# Nanobody interface with a Pasteurellaceae winged helix-turn-helix protein

Target, a winged helix-turn-helix domain-containing protein from Pasteurellaceae (possibly one domain of it): MRSTNTAIQRLAILQALRTGEKSTIQLRETLGICSPAPRVMELRAQGYDILTDYRYEYDIAGVKHRIGVYLLKSEPQGDHQQHKGQYKNDK

Starting nanobody (VHH): QLQLVESGGGLVQAGGSLRLSCTASGSTIEMGWFRQGPGKEREFVAVIDIGSGSTYYVDSVKGRFTISRDNAKNTLYLQMNSLKSEDTAVYYCAALGSSSPGKLYWGKGTRVTVSS

In silico complex, binder last:
């Protein structure tokens, strides 16, 4: 369950990022992932090229907060949907 | 490009403490620690966002390990307290560089052995 839970979270983040950029808030609210940053670091360790960008928003007291935004730039080799000759299409 | 150099590993008795350090050769936006135990895959330990100072830990080390950073020295720390035999691993520093914010760079690792 514990290791399955993190793998499920990584897959969910990937699916979300494939549809466009997502903020940490969006990942938390839509996927229920309390701490996206560790999962994104794990995805990067697996070869996913995920840009972290920042934007700012103000809270009710007028204090500026920096919000992380993730953008999937590229994926490691291999098709996530099918296994079309992984070594046949080299070069 | 971005180079990371770890230090502070060694042999320690269970219940003891160690402090790991990692110095980066250039500007970073996020730094963290992974570890690889004998016969295991590399696993996430902790991460710190350089700008906000936000920290995150794997559940098995919460309350025992503290990640921190000295921005002036461009150095990441991992204070490891109440060490257990299952903490035995090679600990790797990892970082996102400011000039290549999607690419993860790795150190060579520093070995931690916890004896009972």
């Amino acid at each position: 369950m514990r290791s399955t839970n993190t793998a499920i979270q990584r897959l969910a983040i990937l699916q979300a990022l494939r549809t466009g950029e997502k903020s940490t808030i969006q990942l938390r609210e839509t996927l229920g992932i309390c701490s996206p940053a560790p999962r994104v670091m794990e995805l990067r360790a697996q070869g996913y090229d995920i840009l972290t960008d920042y934007r700012y928003e103000y809270d009710i007291a007028g204090v500026k907060h920096r919000i992380g935004v993730y953008l999937l730039k590229s994926e490691p080799q291999g098709d996530h949907q099918q296994h079309k000759g992984q070594y046949k299409n080299d070069k | 490009q971005l180079q990371l150099v770890e230090s502070g590993g060694g042999l320690v008795q269970a219940g003891g403490s160690l402090r790991l350090s990692c110095t980066a050769s250039g500007s970073t936006i996020e730094m963290g620690w992974f570890r690889q135990g004998p016969g295991k895959e590399r696993e996430f330990v902790a991460v710190i966002d350089i700008g906000s100072g936000s920290t995150y830990y794997v559940d098995s080390v919460k309350g025992r390990f503290t990640i921190s950073r000295d921005n002036a020295k461009n150095t990441l720390y991992l204070q490891m307290n109440s060490l257990k035999s299952e903490d035995t691993a090679v600990y790797y520093c990892a970082a996102l560089g400011s000039s290549s914010p999607g690419k993860l760079y790795w150190g060579k690792g520093t070995r931690v052995t916890v004896s009972s």

The site combined a helical face of the target, from Ala37 to Ala45, with neighboring strand residues including Asp49 to Thr52, Tyr54 and Arg66. In the starting design, binder Phe34, Phe44, Val47, Tyr56, Leu96, Leu104 and Trp106 covered the helical face, and binder Glu30 formed a salt bridge with target Arg44. On the strand side, binder Pro101 rested on target Leu51, and binder Asp49 hydrogen-bonded to target Tyr54.

All structures and outcomes here were predicted by a model, and none was tested experimentally. Residues are numbered sequentially along each chain, without an antibody numbering scheme. Each variant was compared with its parent, the best design up to that point.

## The CDR3 loop and the target's strands

The variant combining p.Gly51Asn and p.Gly102Ser was predicted to bind much more tightly than the starting design. Binder Gly102 had only grazed the target, whereas Ser102 hydrogen-bonded to target Asp49 and packed against Leu51. The pose shifted, and binder Pro101 gained a backbone-to-backbone hydrogen bond with target Thr52. Binder Asn51, like the glycine before it, hardly reached target Arg66. The contacts pointed to the serine, although this variant could not separate the mutations. Both were carried forward in the new parent.

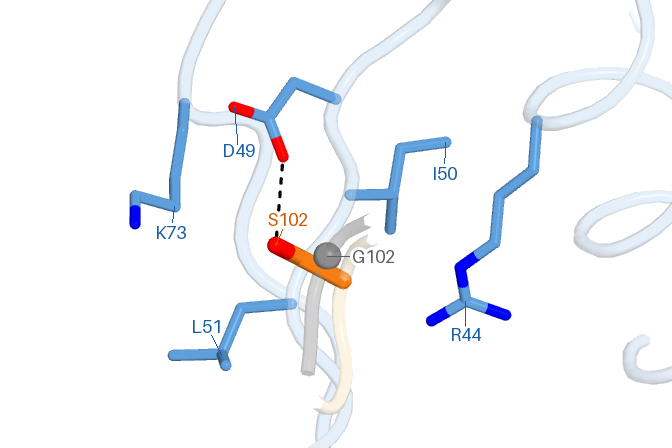
The p.Gly102Ser site, with the old residue in gray, the new side chain in orange and target Arg44, Asp49, Ile50, Leu51 and Lys73 in blue. These views use one predicted model apiece and draw its polar contacts as dashes; some don't hold up in repeat predictions, and the text doesn't count them.

Pairing p.Asn51Gly with p.Ser100Gly gave a poorer predicted binder. Position 51 lost its faint contact with target Arg66, position 100 had no consistent partner in either form, and binder Ile29 came away from target Thr52. Two extra glycines may have loosened the loops, and the parent was kept.

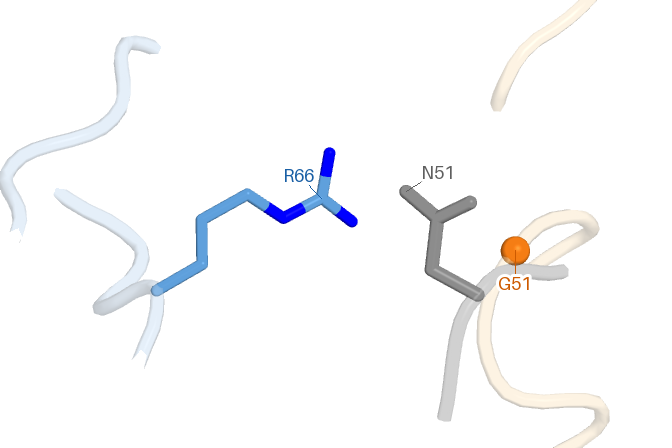
The p.Asn51Gly mutation, shown with target Arg66.

The calculation disfavored p.Leu96Val. The shorter, beta-branched valine still lay against target Arg44, as leucine had, and binder Ser102 even gained packing with target Asp49 and Ile50. These contacts did not explain the decline.

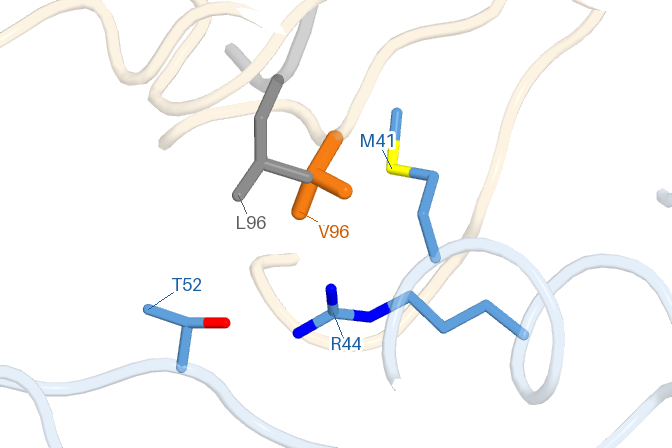
Binder p.Leu96Val beside target Met41, Arg44 and Thr52.

With the reversion p.Ser102Gly, the nanobody was predicted to bind far more weakly. The serine that had bonded to target Asp49 and rested on Leu51 was gone, and the model could no longer place the binder with confidence. Because binder Asn51 remained, this variant isolated Ser102 as important to the parent, perhaps as an anchor holding CDR3 against the strand.

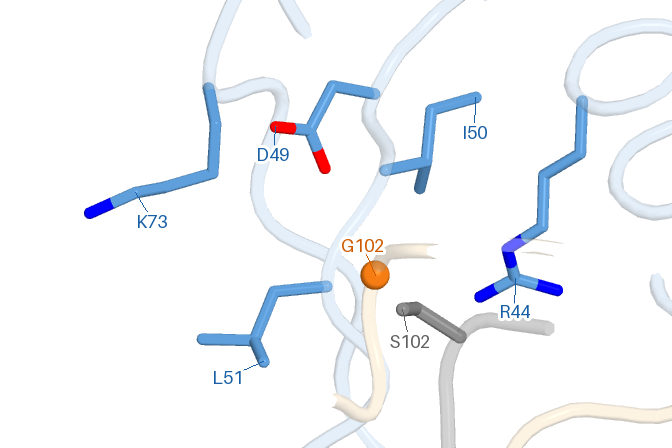
The p.Ser102Gly reversion among target Arg44, Asp49, Ile50, Leu51 and Lys73.

A variant carrying p.Asn51Pro and p.Leu96Val was a poorer predicted binder. Proline packed against target Tyr54 and Arg66, valine stayed on target Arg44, and the backbone of binder Pro101 gained a hydrogen bond to that arginine. Since Val96 had already been disfavored alone, the proline could not be blamed, but its added contacts did not rescue the pair.

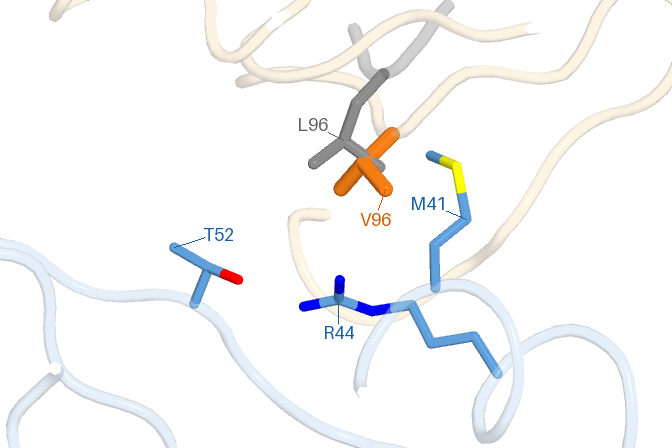
The p.Leu96Val site of the double variant, with target Met41, Arg44 and Thr52.

The mutation p.Pro101Tyr was strongly disfavored by the calculation. Proline had sat on target Leu51 while its backbone paired with target Thr52, and with tyrosine no reliable pose emerged. The proline ring restricts the backbone, so it may have held the loop in a shape that a bulky, less constrained residue could not maintain.

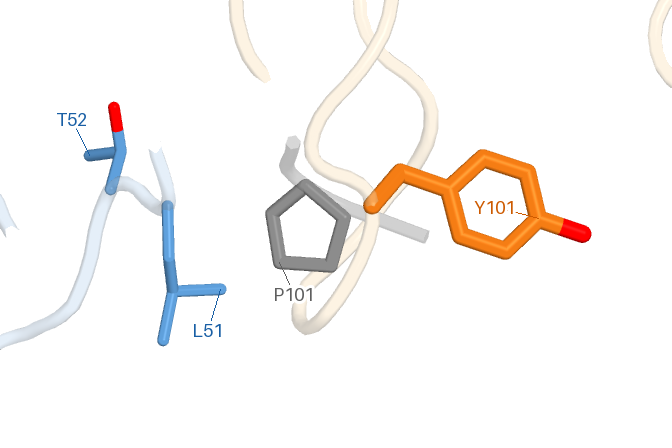
The p.Pro101Tyr variant laid onto the parent's pose, with target Leu51 and Thr52.

Together, p.Pro101Val and p.Ser102Met made a much poorer predicted binder. They replaced both residues that had engaged target Asp49, Leu51 and Thr52, and the binding mode became uncertain. Hydrophobic side chains apparently could not stand in for the combination of a rigid ring and a small hydroxyl group, though the share of each mutation was unknown.

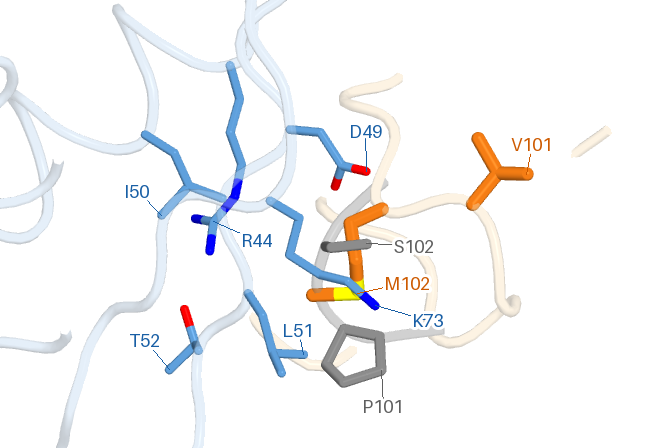
Mutations p.Pro101Val and p.Ser102Met beside target Arg44, Asp49 to Thr52 and Lys73.

## The CDR1 loop and the helical face

Still on the Asn51 and Ser102 parent, p.Ile29Leu was predicted to bind more weakly. Isoleucine had packed against target Thr52, but leucine found no lasting contact. The pose shifted, and although binder Ser102 gained packing with target Asp49 and Ile50, the CDR3 hydrogen bonds to target Thr52 and Asp49 were lost. As the two side chains are isomers, shape seemed to matter here.

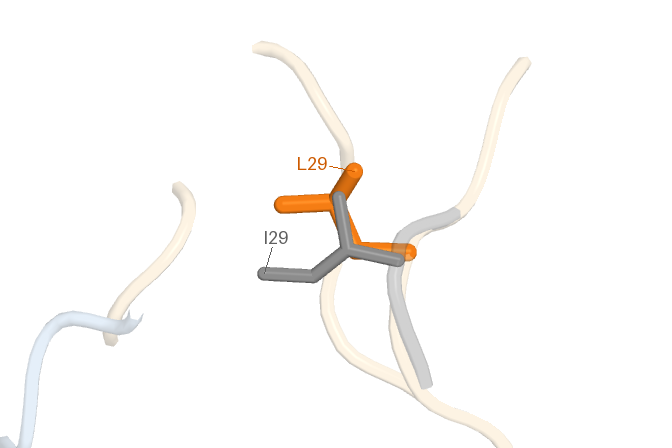
The p.Ile29Leu site, with the parent laid onto the variant's pose.

Predicted binding was far weaker after p.Leu104Ser. Leucine had spanned target Met41, Arg44 and Ala45, and the serine variant had no dependable pose. Methionine, alanine and the aliphatic stem of arginine offer a largely nonpolar surface, which a short polar side chain would probably cover poorly.

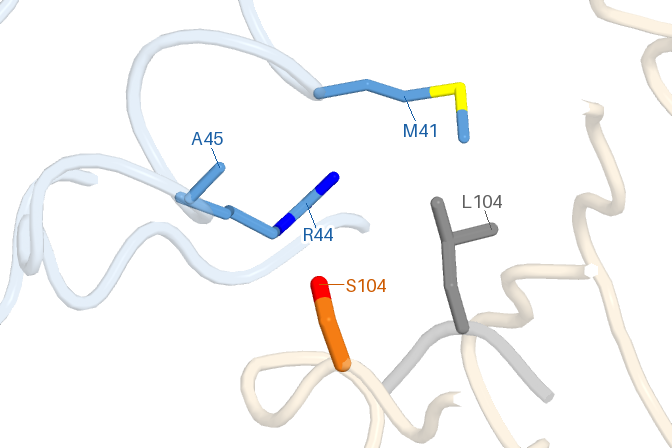
Binder p.Leu104Ser opposite target Met41, Arg44 and Ala45.

The p.Ile29Thr variant was a much poorer predicted binder. Threonine kept the beta branch of isoleucine but lost the contact with target Thr52. Branching alone therefore seemed insufficient, and the length and nonpolar character of isoleucine probably counted too.

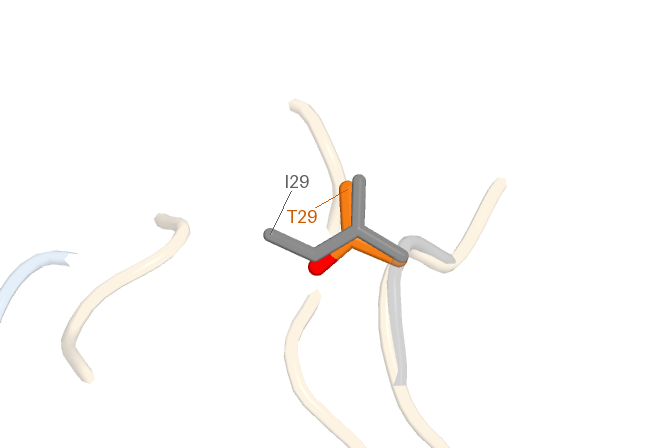
The p.Ile29Thr site, with the parent superimposed on the variant's pose.

The calculation strongly disfavored p.Tyr56Ile combined with p.Ser102Arg. Tyrosine had covered target Ser35, Ala37 and Pro38, serine had engaged target Asp49 and Leu51, and the variant could not be docked with confidence. Arginine could in principle pair with the aspartate, but it may have been too long for the space. Loss of the aromatic ring was an equally possible cause.

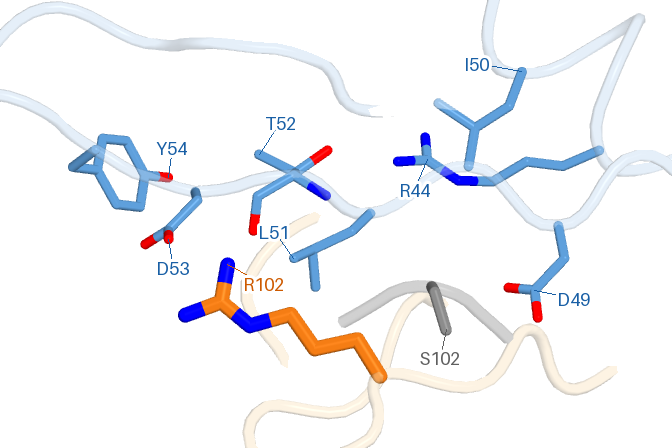
The p.Ser102Arg site laid onto the parent's pose, with target Arg44 and Asp49 to Tyr54.

With p.Ile29Tyr, the design was predicted to bind much more weakly. A large ring replaced the side chain that had met target Thr52, and the model settled on no clear arrangement. Leucine, threonine and tyrosine had each fallen short, suggesting that position 29 depended on the particular size and shape of isoleucine.

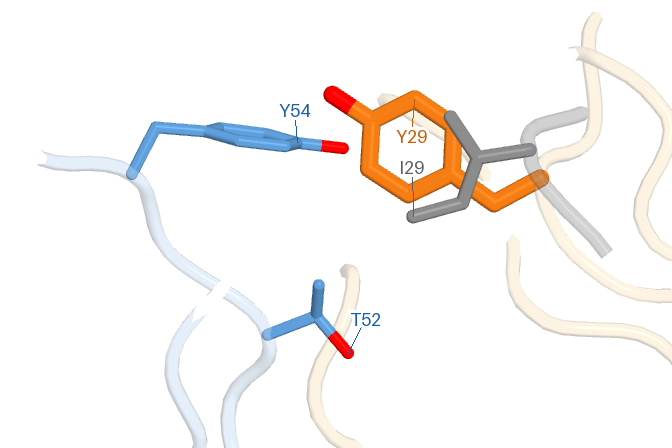
Binder p.Ile29Tyr near target Thr52 and Tyr54.

Introducing p.Gly32Leu and p.Tyr56Arg produced a far poorer predicted binder. Glycine had just brushed target Met41, while tyrosine had covered the start of the helix, and the new pose was too uncertain to interpret. Leucine may have crowded the interface, or arginine may have suited target Ala37 and Pro38 less well than a flat ring. The two effects could not be separated.

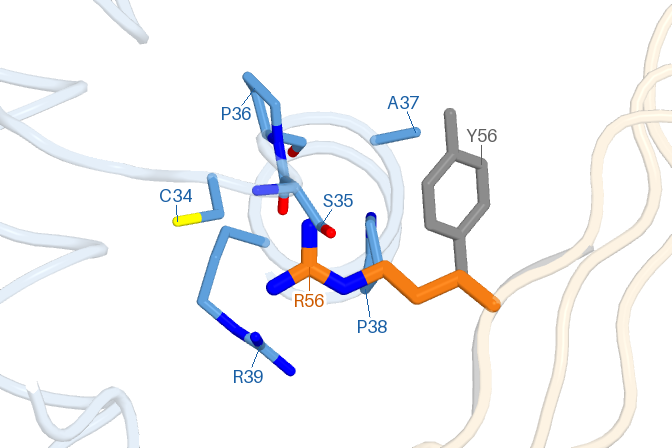
The p.Tyr56Arg site laid onto the parent's pose, with target Cys34 to Arg39.

## Around target Met41, Arg44 and Tyr54

The p.Leu96Trp mutation was heavily disfavored by the calculation. Leucine had fitted against target Arg44, whereas tryptophan left the binder without a trustworthy placement. With the smaller valine also disfavored, the position appeared to suit a medium-sized aliphatic residue with the reach of leucine.

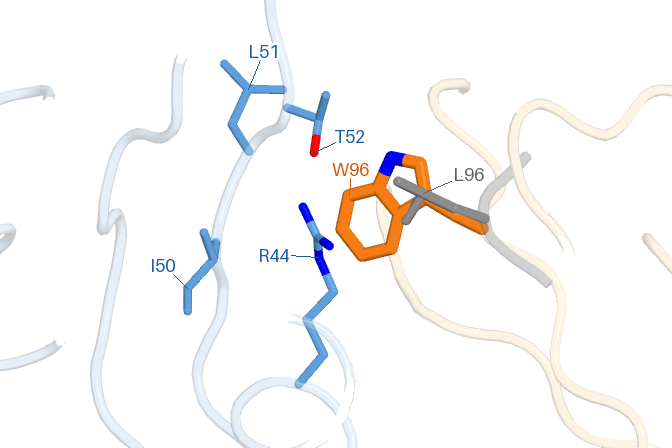
The p.Leu96Trp variant laid onto the parent's pose, with target Arg44, Ile50, Leu51 and Thr52.

On its own, p.Tyr56Leu was predicted to weaken binding greatly. No convincing complex formed once the tyrosine over target Ser35, Ala37 and Pro38 was replaced. Aromatic rings often stack well on proline, which may explain why a hydrophobic leucine was not enough. That reading also fitted the double variants with isoleucine or arginine here.

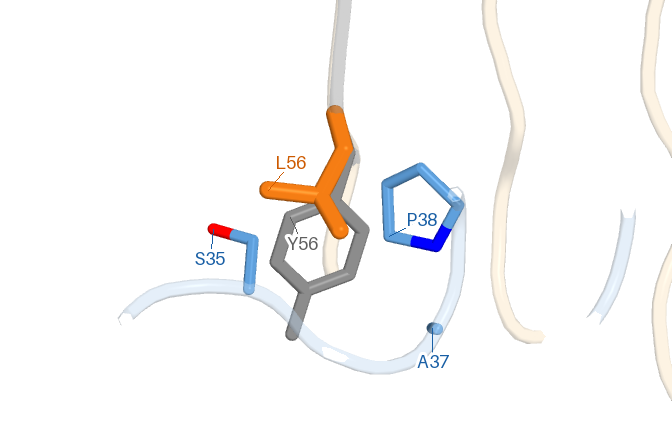
The p.Tyr56Leu variant laid onto the parent's pose, with target Ser35, Ala37 and Pro38.

A much poorer predicted binder resulted from p.Glu30His. In the parent, glutamate made only glancing contact with target Ala37, Met41 and Arg44, so those contacts hardly explained why histidine left the pose undefined. Glu30 had formed a salt bridge with target Arg44 in the starting design, however, and its negative charge may still have been useful.

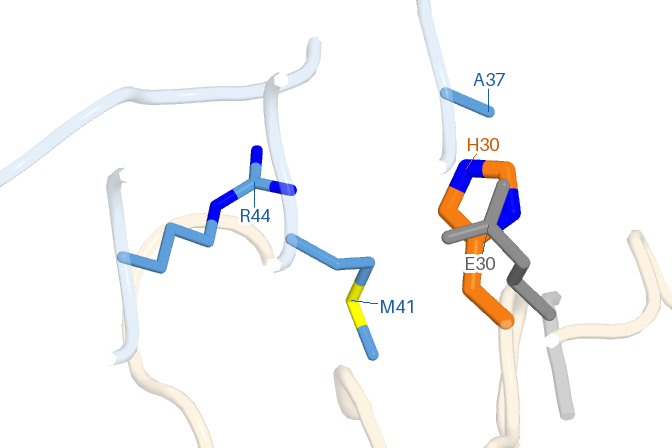
Binder p.Glu30His beside target Ala37, Met41 and Arg44.

The p.Ala94Val variant was predicted to bind more weakly. Alanine and valine both only skimmed target Met41, while binder Ser102 gained packing with target Asp49 and Ile50. The contacts offered no clear reason for the result.

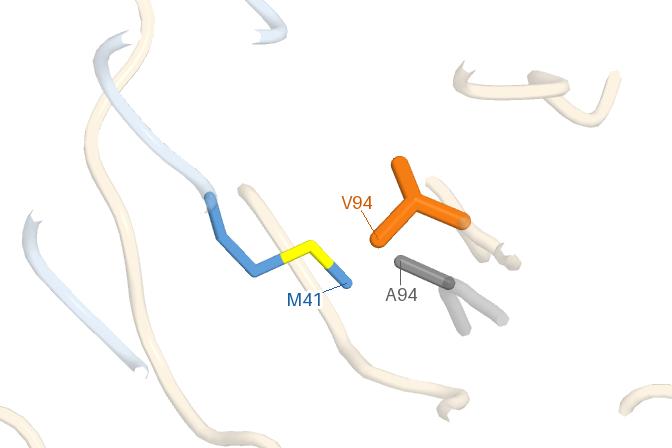
The p.Ala94Val mutation, shown with target Met41.

Combining p.Ser102Ile with p.Leu104Ser was strongly disfavored by the calculation. The pair removed both the serine bonded to target Asp49 and the leucine covering target Met41, Arg44 and Ala45, and no credible pose remained. Ser104 alone had already caused a large decline, so this variant said little about isoleucine at position 102.

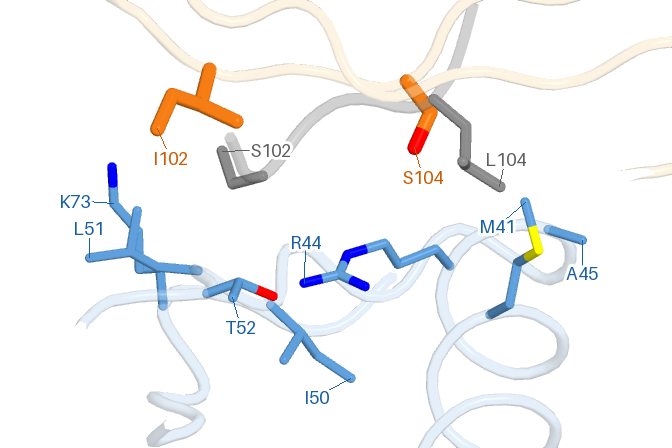
Mutations p.Ser102Ile and p.Leu104Ser laid onto the parent's pose, with target Met41, Arg44, Ala45, Ile50 to Thr52 and Lys73.

The p.Ser52Leu variant was predicted to bind more tightly. Serine had made no consistent contact, whereas leucine packed against target Tyr54 and Arg66. Binder Asp49 and Asn51 also gained packing with that tyrosine, and binder Asp49 recovered its hydrogen bond to it. The larger nonpolar side chain probably suited the tyrosine ring and the arginine stem, helping CDR2 settle on the strands. This mutation was kept.

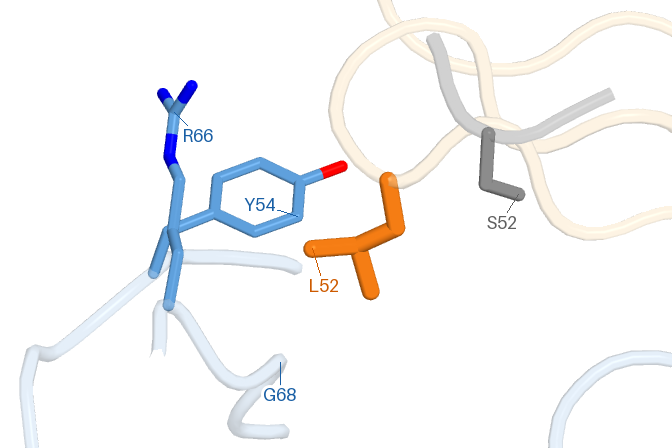
Binder p.Ser52Leu beside target Tyr54, Arg66 and Gly68.

## The interface as a whole

The best design overall carried p.Gly51Asn, p.Ser52Leu and p.Gly102Ser. It was a far better predicted binder than the starting nanobody, and its interface was modelled with moderate confidence.

Final sequence: QLQLVESGGGLVQAGGSLRLSCTASGSTIEMGWFRQGPGKEREFVAVIDINLGSTYYVDSVKGRFTISRDNAKNTLYLQMNSLKSEDTAVYYCAALGSSSPSKLYWGKGTRVTVSS

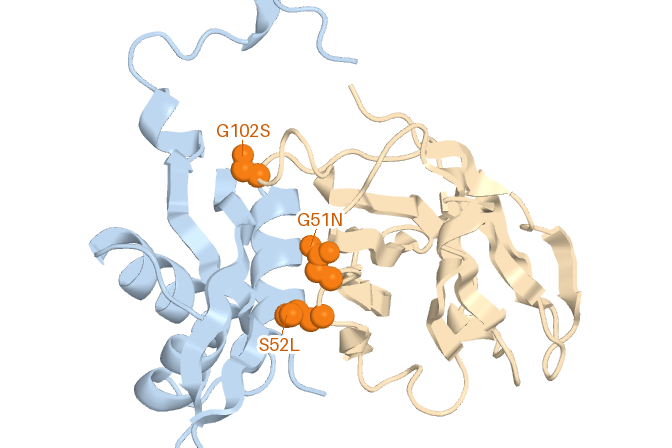
The whole final complex, with the target in pale blue, the binder in pale orange and the side chains that differ from the start as orange spheres.

Along the target's strands, the predictions favored a rigid proline at binder position 101, pairing its backbone with target Thr52, followed by a small polar serine. In the final model Ser102 packed against target Ile50 and Leu51 without its earlier hydrogen bond, so its fit may have mattered as much as that bond. Isoleucine was preferred at position 29, against target Thr52. A nonpolar Leu52, alongside binder Asp49 and Asn51, suited the patch around target Tyr54 and Arg66.

On the helical face, the predictions favored an aromatic Tyr56 over target Pro38, leucines at 96 and 104 around target Arg44, and an acidic Glu30, which was again salt-bridged to that arginine in the final model. Binder Phe34, Phe44 and Trp106 also covered this face but were never varied.

The calculations argued against bulky rings at binder positions 29, 96 and 101, small polar residues at 29 and 104, valine at 94 and 96, and the loss of Glu30, Tyr56 or Ser102. They favored keeping the established packing and adding modest side chains where the binder had made little or no contact.